# Editing a minibinder against a salmonid CARD domain-containing protein

The binder covers a mostly helical surface toward the C-terminal end of its target, a CARD domain-containing protein from Salmoninae. Leucines, isoleucines and aromatic residues lie there among arginines and lysines. All structures and binding effects described here are computed, and none is measured.

Target sequence: MAVPELLLATLDDLGKEELKEFKWRLRQGVEGFPQRIPMSQLEYAGREDTISKMVETYQPENAVKITLEILRKMNQNKLAETLNDKCKHHGACLRSCEGSGTSIPSGSGQSLHPKNAAEFVDRHRAELIQRVRKVMPIADDLLRRGMINYEMFANITTSKTNQGKMRELYKALQSGGTPLKTAFYRILLKNERLLVINLGKGEISSWRSGSGLTLP

Starting minibinder, 70 residues: SPEDLRVKERFERLLDRFLEAFMDGNDEEPERALEEIVRVMDENPEVLAKYPEYDEELMEFFRELLRARQ

Predicted structure:
């Protein structure tokens, strides 16, 4: 059974008021999935239209993850487990959502790792914008992983220069926060290894000489 | 040659392993990857010299890094 059919069966088990709450939570967004479906697309959407927008915006696998999260927030835990079980039979559902800490604001301190990937991405923004050449393979991989949506991908694709594409990518990174920046770092390693080494020599050298010393 | 490519690909996997482990905040894994990086460099200097992107400055950076960690 295809992912849209699985989601439709799930939403068919919600009553009208529960569907209204589901759409409201979908509009508010889910942590780790930074794109929002505009209210104008959801306001009068039925179940099928809502699913189509979710799959279009987030891709099928992530639409399943988002649906599961919303159902759990609605205390629809039996329905969430039913959807998850159906996804196991079709190989469409993976439990790889890494809640890697608290993006709950402020007071996070200055941790070296794993926040260092996100800090690396932020610190080297200007150099990465100027020097990354393999922007489209990186964007393809981010899209495949559901870390950016089609609208963000299209903005990257239509930019005429690598610098412009990277600026669009950085707009997405800012809205996606630490999880997206960490994913970007890992994909950047695969595509621009030597650039990452050269830019990261300062951080690596601090690891070499510091026994937990010198943090700004 | 196929053996040279194998060495190059192993070296690159080790670089990626080091950089990922370092940024993830692992304590031991970056050290182990670094030891293997230097071992591959010391065991295969003629092979790695064929790839201009892996110049002597890069090699010395990792050698110095390992020495400082010991």
């Amino acid at each position: 059974m295809a992912v849209p059919e699985l989601l439709l069966a799930t939403l068919d088990d919600l009553g009208k008021e529960e569907l209204k709450e589901f759409k409201w939570r979908l509009r508010q967004g889910v942590e780790g999935f930074p794109q929002r479906i505009p209210m104008s697309q959801l306001e009068y959407a039925g179940r099928e239209d809502t699913i189509s927008k979710m799959v279009e915006t987030y891709q099928p696998e992530n639409a399943v993850k988002i649906t599961l999260e919303i159902l759990r927030k609605m205390n629809q835990n039996k329905l969430a487990e039913t959807l998850n079980d159906k996804c196991k039979h079709h190989g469409a559902c993976l439990r790889s959502c890494e809640g890697s800490g608290t993006s709950i604001p402020s007071g996070s301190g200055q941790s070296l790792h794993p926040k260092n990937a996100a800090e690396f991405v932020d610190r080297h923004r200007a150099e990465l914008i100027q020097r990354v050449r393999k922007v489209m393979p990186i964007a393809d991989d981010l899209l495949r992983r559901g870390m950016i949506n089609y609208e963000m991908f299209a903005n990257i694709t239509t930019s005429k220069t690598n610098q412009g594409k990277m600026r669009e990518l950085y707009k997405a990174l800012q809205s996606g926060g630490t999880p997206l920046k960490t994913a970007f770092y890992r994909i950047l390693l695969k595509n621009e290894r030597l650039l990452v080494i050269n830019l990261g020599k300062g951080e690596i050298s601090s690891w070499r000489s510091g026994s937990g010393l010198t943090l700004p | 040659s196929p053996e040279d490519l194998r060495v190059k690909e192993r070296f690159e996997r080790l670089l990626d392993r080091f950089l990922e482990a370092f940024m993830d905040g692992n304590d031991e894994e970056p050290e182990r990857a670094l030891e293997e990086i230097v071992r591959v460099m010391d065991e295969n200097p003629e092979v790695l010299a064929k790839y201009p992107e892996y110049d002597e400055e890069l090699m010395e950076f990792f050698r110095e890094l390992l020495r400082a960690r010991q």

At the start, binder helix 1 runs along the target from R186 and R193 to W207. Helix 2 also reaches W207, a loop meets L194, and helix 4 lies over the stretch from I197 to R208. Each mutant is made from and compared with the current lead, meaning the best design so far, which is initially the starting sequence.

## E53F

When you put E53F into the binder, predicted affinity for the target falls sharply. Binder E53 sits in the loop against target L194, and phenylalanine keeps that contact. The pose shifts, however: binder L19 loses its backbone hydrogen bond to target Y185, and binder E20 leaves target L189. A hydrophobic ring beside a leucine is chemically reasonable, but its bulk may disturb the seating of helix 1. The edit is dropped.

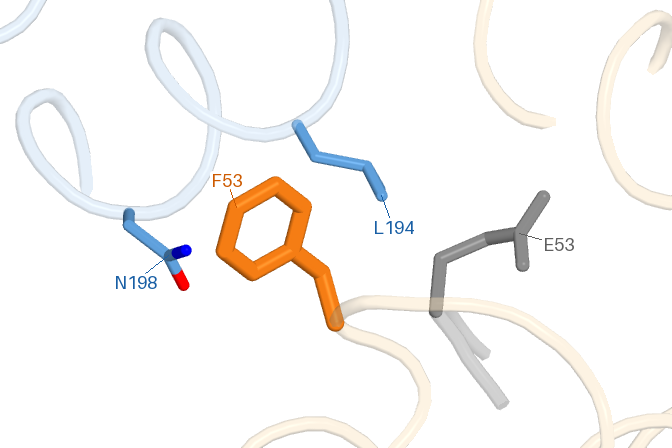
E53F beside target L194 and N198, with the old side chain in gray, the new one in orange and target residues in blue. In every panel, a dashed line is a polar contact in that particular model; the text counts only contacts that most of the models share.

## F22M

Status of F22M: predicted affinity diminished versus the current lead. In helix 1, binder F22 rests against target E203, I204 and W207. Methionine keeps W207 and reaches L112, but gives up E203 and I204. Binder E20 gains a salt bridge to target K190, while binder L15, D16 and L19 lose contacts. The slimmer, more flexible side chain probably fills the space beside I204 less well. The lead keeps F22.

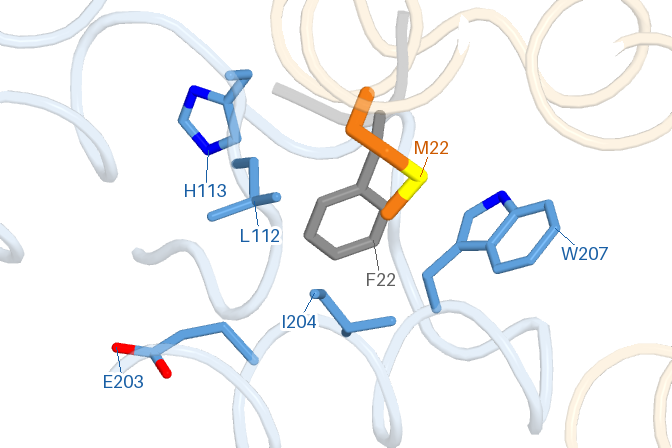
F22M with target L112, H113, E203, I204 and W207.

## Y54I

Carrying Y54I, the binder forms an interaction with the target that is predicted to be much weaker than that of the current lead. The loop tyrosine leans on target L194, whereas isoleucine finds no lasting contact. Binder L58 picks up L194, but helix 1 loses contacts with target Y185, L189 and R193. The shorter, branched side chain seems to lack the ring's reach, and Y54 stays.

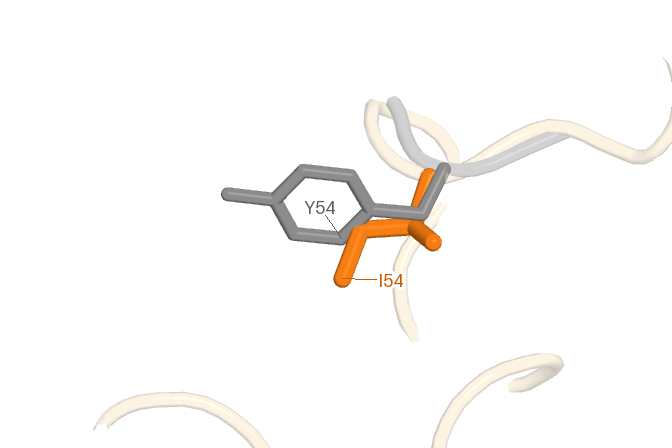
Y54I, with the old binder laid onto the new pose and no target residue close enough to draw.

## F18V

Here F18V is examined. Predicted binding to the target is greatly diminished by it. Binder F18 extends from helix 1 to target I204 and W207, a nonpolar surface well suited to an aromatic ring. With valine, the binder cannot be placed reliably, so its new contacts are unknown. Valine is plausibly too small to fill the space, and the edit is discarded.

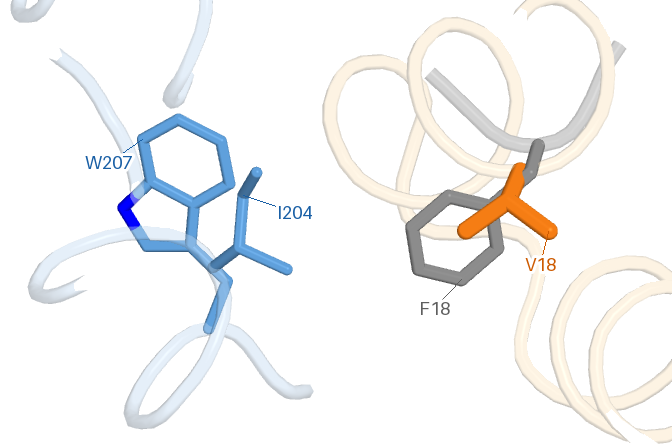
F18V with target I204 and W207.

## L58D

When you put L58D into the binder, computed affinity drops steeply. Binder L58, in helix 4, lies against target I197, and the mutant yields no trustworthy arrangement of the complex. The likely cost is putting a charged carboxylate, which prefers water, against a hydrocarbon side chain. The lead retains L58.

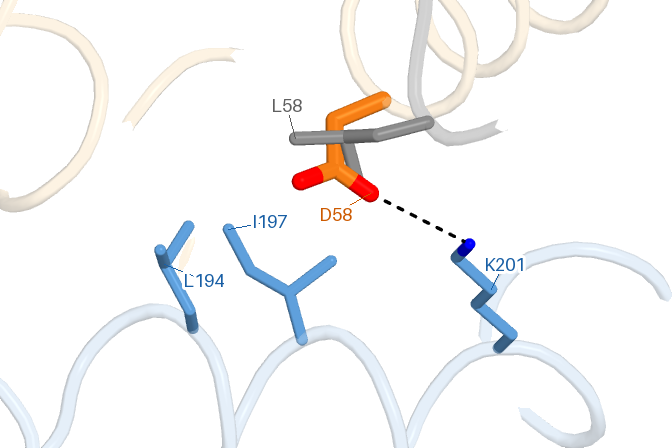
L58D with target L194, I197 and K201.

## E64R

Status of E64R: predicted affinity roughly retained from the current lead. Binder E64, in helix 4, only grazes target R208, and arginine makes no consistent contact. Since reversing the charge matters so little, the position appears to be peripheral. The edit is not carried forward.

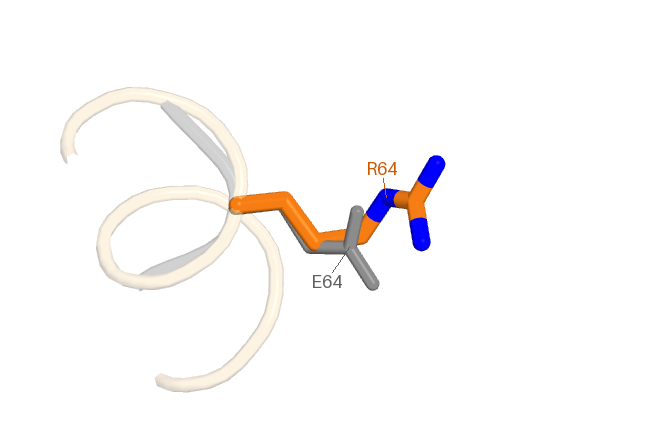
E64R, with the old binder overlaid on the new pose and no target residue near enough to show.

## E12T

Carrying E12T, the binder is expected to interact more weakly with the target than the current lead does. Binder E12, in helix 1, lies along target R193 and forms a salt bridge with it. Threonine still touches R193 but cannot pair with its charge. Elsewhere, binder D16 gains a salt bridge to target K190, and binder L19 loses its backbone hydrogen bond to target Y185. Either loss could contribute, as could threonine's modest fit to helices. E12 stays.

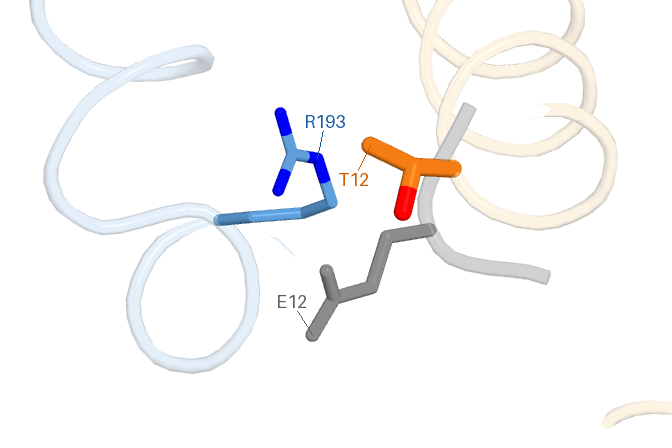
E12T with target R193.

## D16L

Here D16L is examined. Modelled binding to the target is reduced by it. Binder D16, one helical turn from E12, also touches target R193 and forms a salt bridge with it. Leucine trades these interactions for a nonpolar contact with target L189, which apparently does not repay the loss. The lead is unchanged.

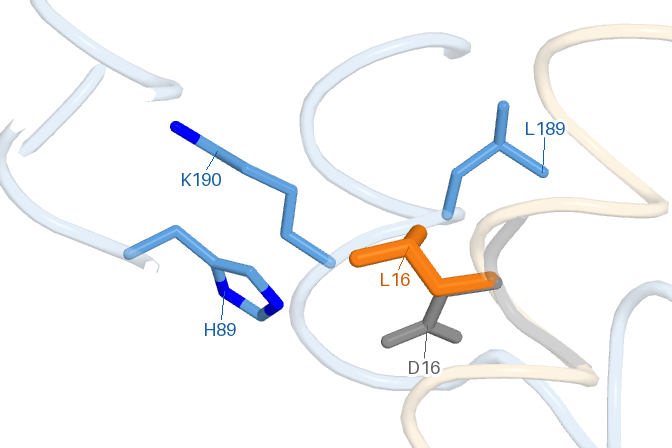
D16L with target H89, L189 and K190, the old binder laid onto the new pose.

## F61S

When you put F61S into the binder, predicted affinity falls far below that of the current lead. Binder F61, in helix 4, covers target K201 and I204; a ring can lie against the hydrocarbon stem of lysine as well as against isoleucine. With serine, the binding geometry is too uncertain to read. Losing so much nonpolar surface is the probable cause, and F61 is kept.

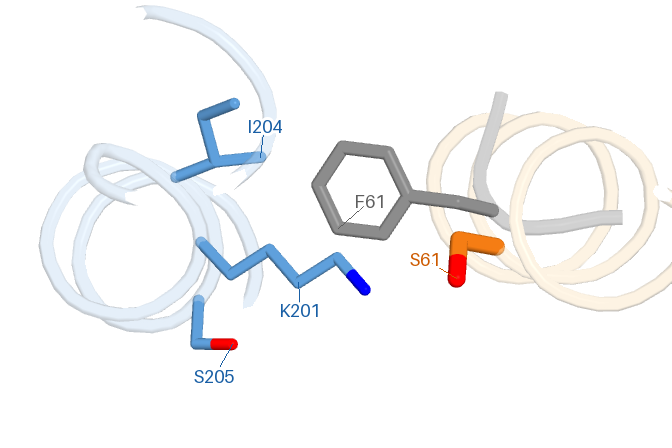
F61S with target K201, I204 and S205.

## L19H

Status of L19H: predicted affinity improved over the current lead. Binder L19, in helix 1, touches target L189 and I197 and has a backbone hydrogen bond to Y185. Histidine preserves these, adds packing with target F120, Y185 and V196, and makes a further hydrogen bond to Y185. A flat ring with polar nitrogens seems to suit this partly aromatic patch. The mutant becomes the current lead.

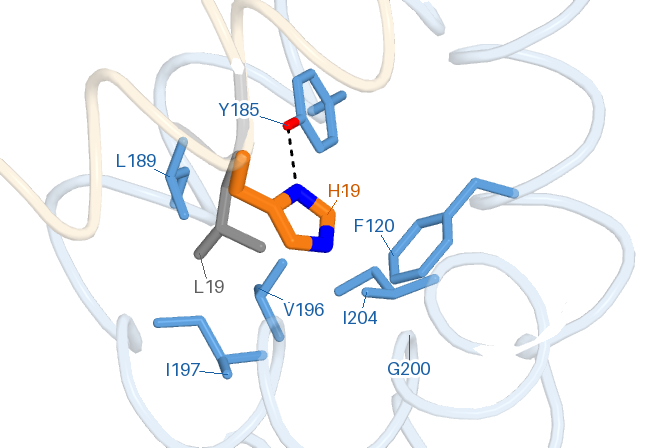
L19H among target residues including F120, Y185, L189, V196 and I197, with the old binder laid onto the new pose.

## F22L

Carrying F22L, the binder forms an interaction whose predicted strength about matches that of the current lead. Leucine lets go of target E203 but holds both I204 and W207 as the pose shifts. Methionine at this position loses I204 and fares worse, which suggests that covering I204 matters more than aromaticity. The comparison is imperfect, because only the leucine mutant includes H19. The lead keeps F22.

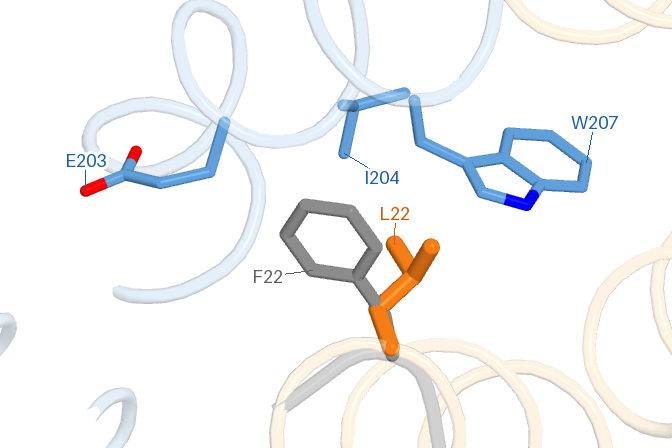
F22L with target E203, I204 and W207.

## F62Y

Here F62Y is examined. Predicted binding to the target is enhanced by it. In the current lead, F62 of helix 4 only brushes target I197, and tyrosine does the same. The pose shifts, bringing binder M23 against target A117. Meanwhile binder D16 loses its packing with target R193, and binder H19 loses its F120 contact and its added hydrogen bond to Y185. These changes do not clearly explain the gain. F62Y joins L19H in the current lead.

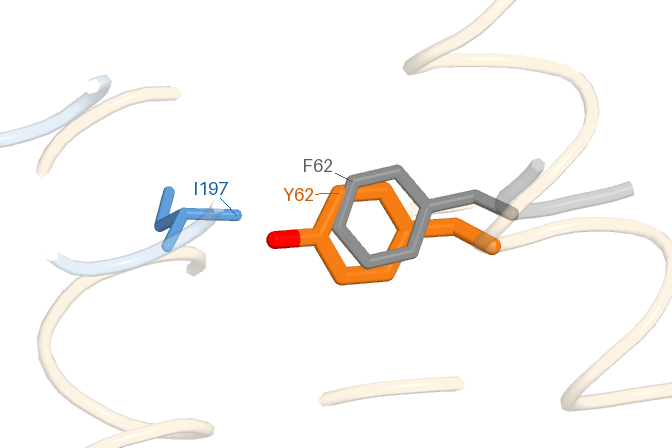
F62Y with target I197.

## L15Y

When you put L15Y into the binder, modelled affinity falls by a wide margin. Binder L15, in helix 1, sits against target R193 and I197. Tyrosine keeps both and adds a hydrogen bond to R193, while binder D16 loses touch with target L189. The contacts do not account for so large a drop, though the bigger ring may crowd the interface. The edit is set aside.

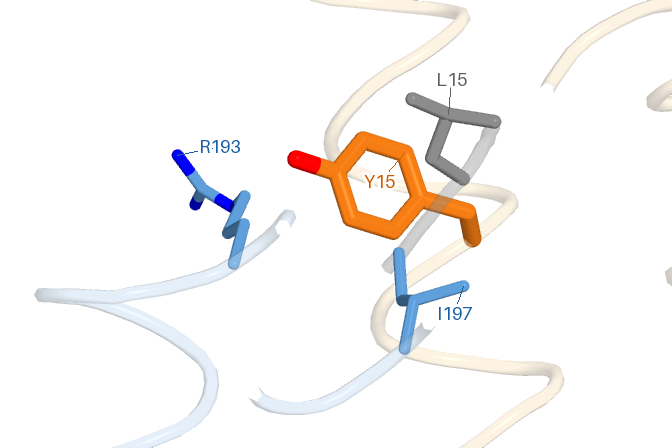
L15Y with target R193 and I197.

## E64D

Status of E64D: computed affinity about level with the current lead. Shortening the acidic side chain removes its faint contact with target R208. As with E64R, the result suggests that this contact contributes little. The lead stays as it is.

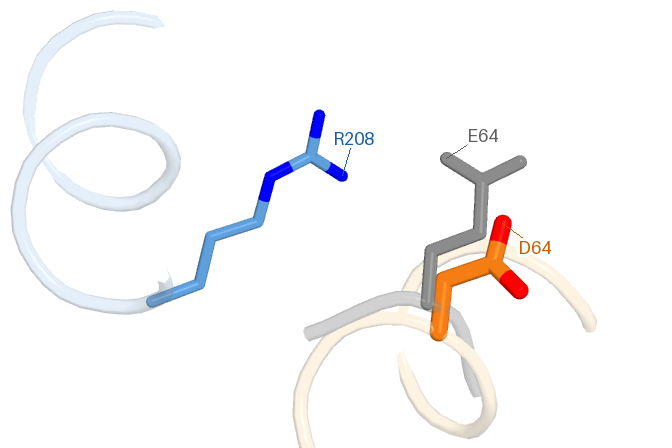
E64D with target R208.

## E12N

Carrying E12N, the binder is predicted to hold the target about as well as the current lead. Asparagine remains against target R193 without the salt bridge, and binder Y54 loses its contact with target L194. The bridge therefore looks dispensable in this lead. The poorer result with E12T may reflect threonine's branched shape or the different lead it is made from. E12N is not adopted.

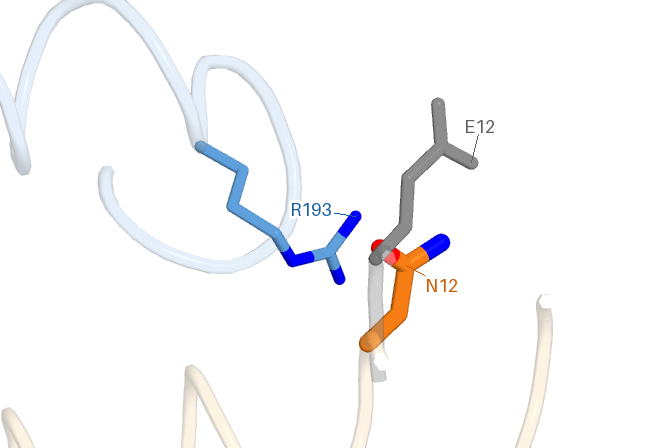
E12N with target R193.

## The design with L19H and F62Y

The best design overall carries L19H and F62Y. Its predicted binding is far better than that of the starting design, and its interface is modelled with confidence.

Final sequence: SPEDLRVKERFERLLDRFHEAFMDGNDEEPERALEEIVRVMDENPEVLAKYPEYDEELMEFYRELLRARQ

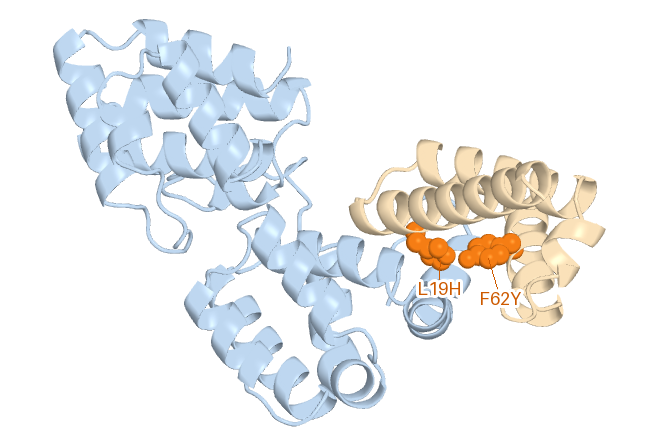
The whole final complex, with the target in pale blue, the binder in pale orange and the side chains changed by L19H and F62Y as orange spheres.

## What this target wants from a binder

The predictions favor substantial nonpolar side chains over target I197, I204 and W207. Binder F18, F61 and L58 appear to carry this core, although each is probed only by a drastic edit, and L58 is not among the final contacts. Position 22 accepts phenylalanine or leucine, both of which reach I204 and W207. Leucine is preferred to tyrosine at 15. Beside target L194, the binder loop does best with E53 and Y54.

Histidine is favored at binder position 19 and tyrosine at 62. The reasons remain uncertain: H19 ends up against only target L189 and I197, and Y62 has little direct contact. Along the target's basic edge, aspartate at binder position 16, paired with target R193, is preferred to leucine. Position 12 tolerates asparagine in the final design, and position 64 tolerates either charge.

The predictions argue against shrinking the binder's rings at 18, 54 and 61, placing an acid at 58, and adding aromatic bulk at 15 or 53. Methionine at 22 and threonine at 12 are also disfavored, though less strongly.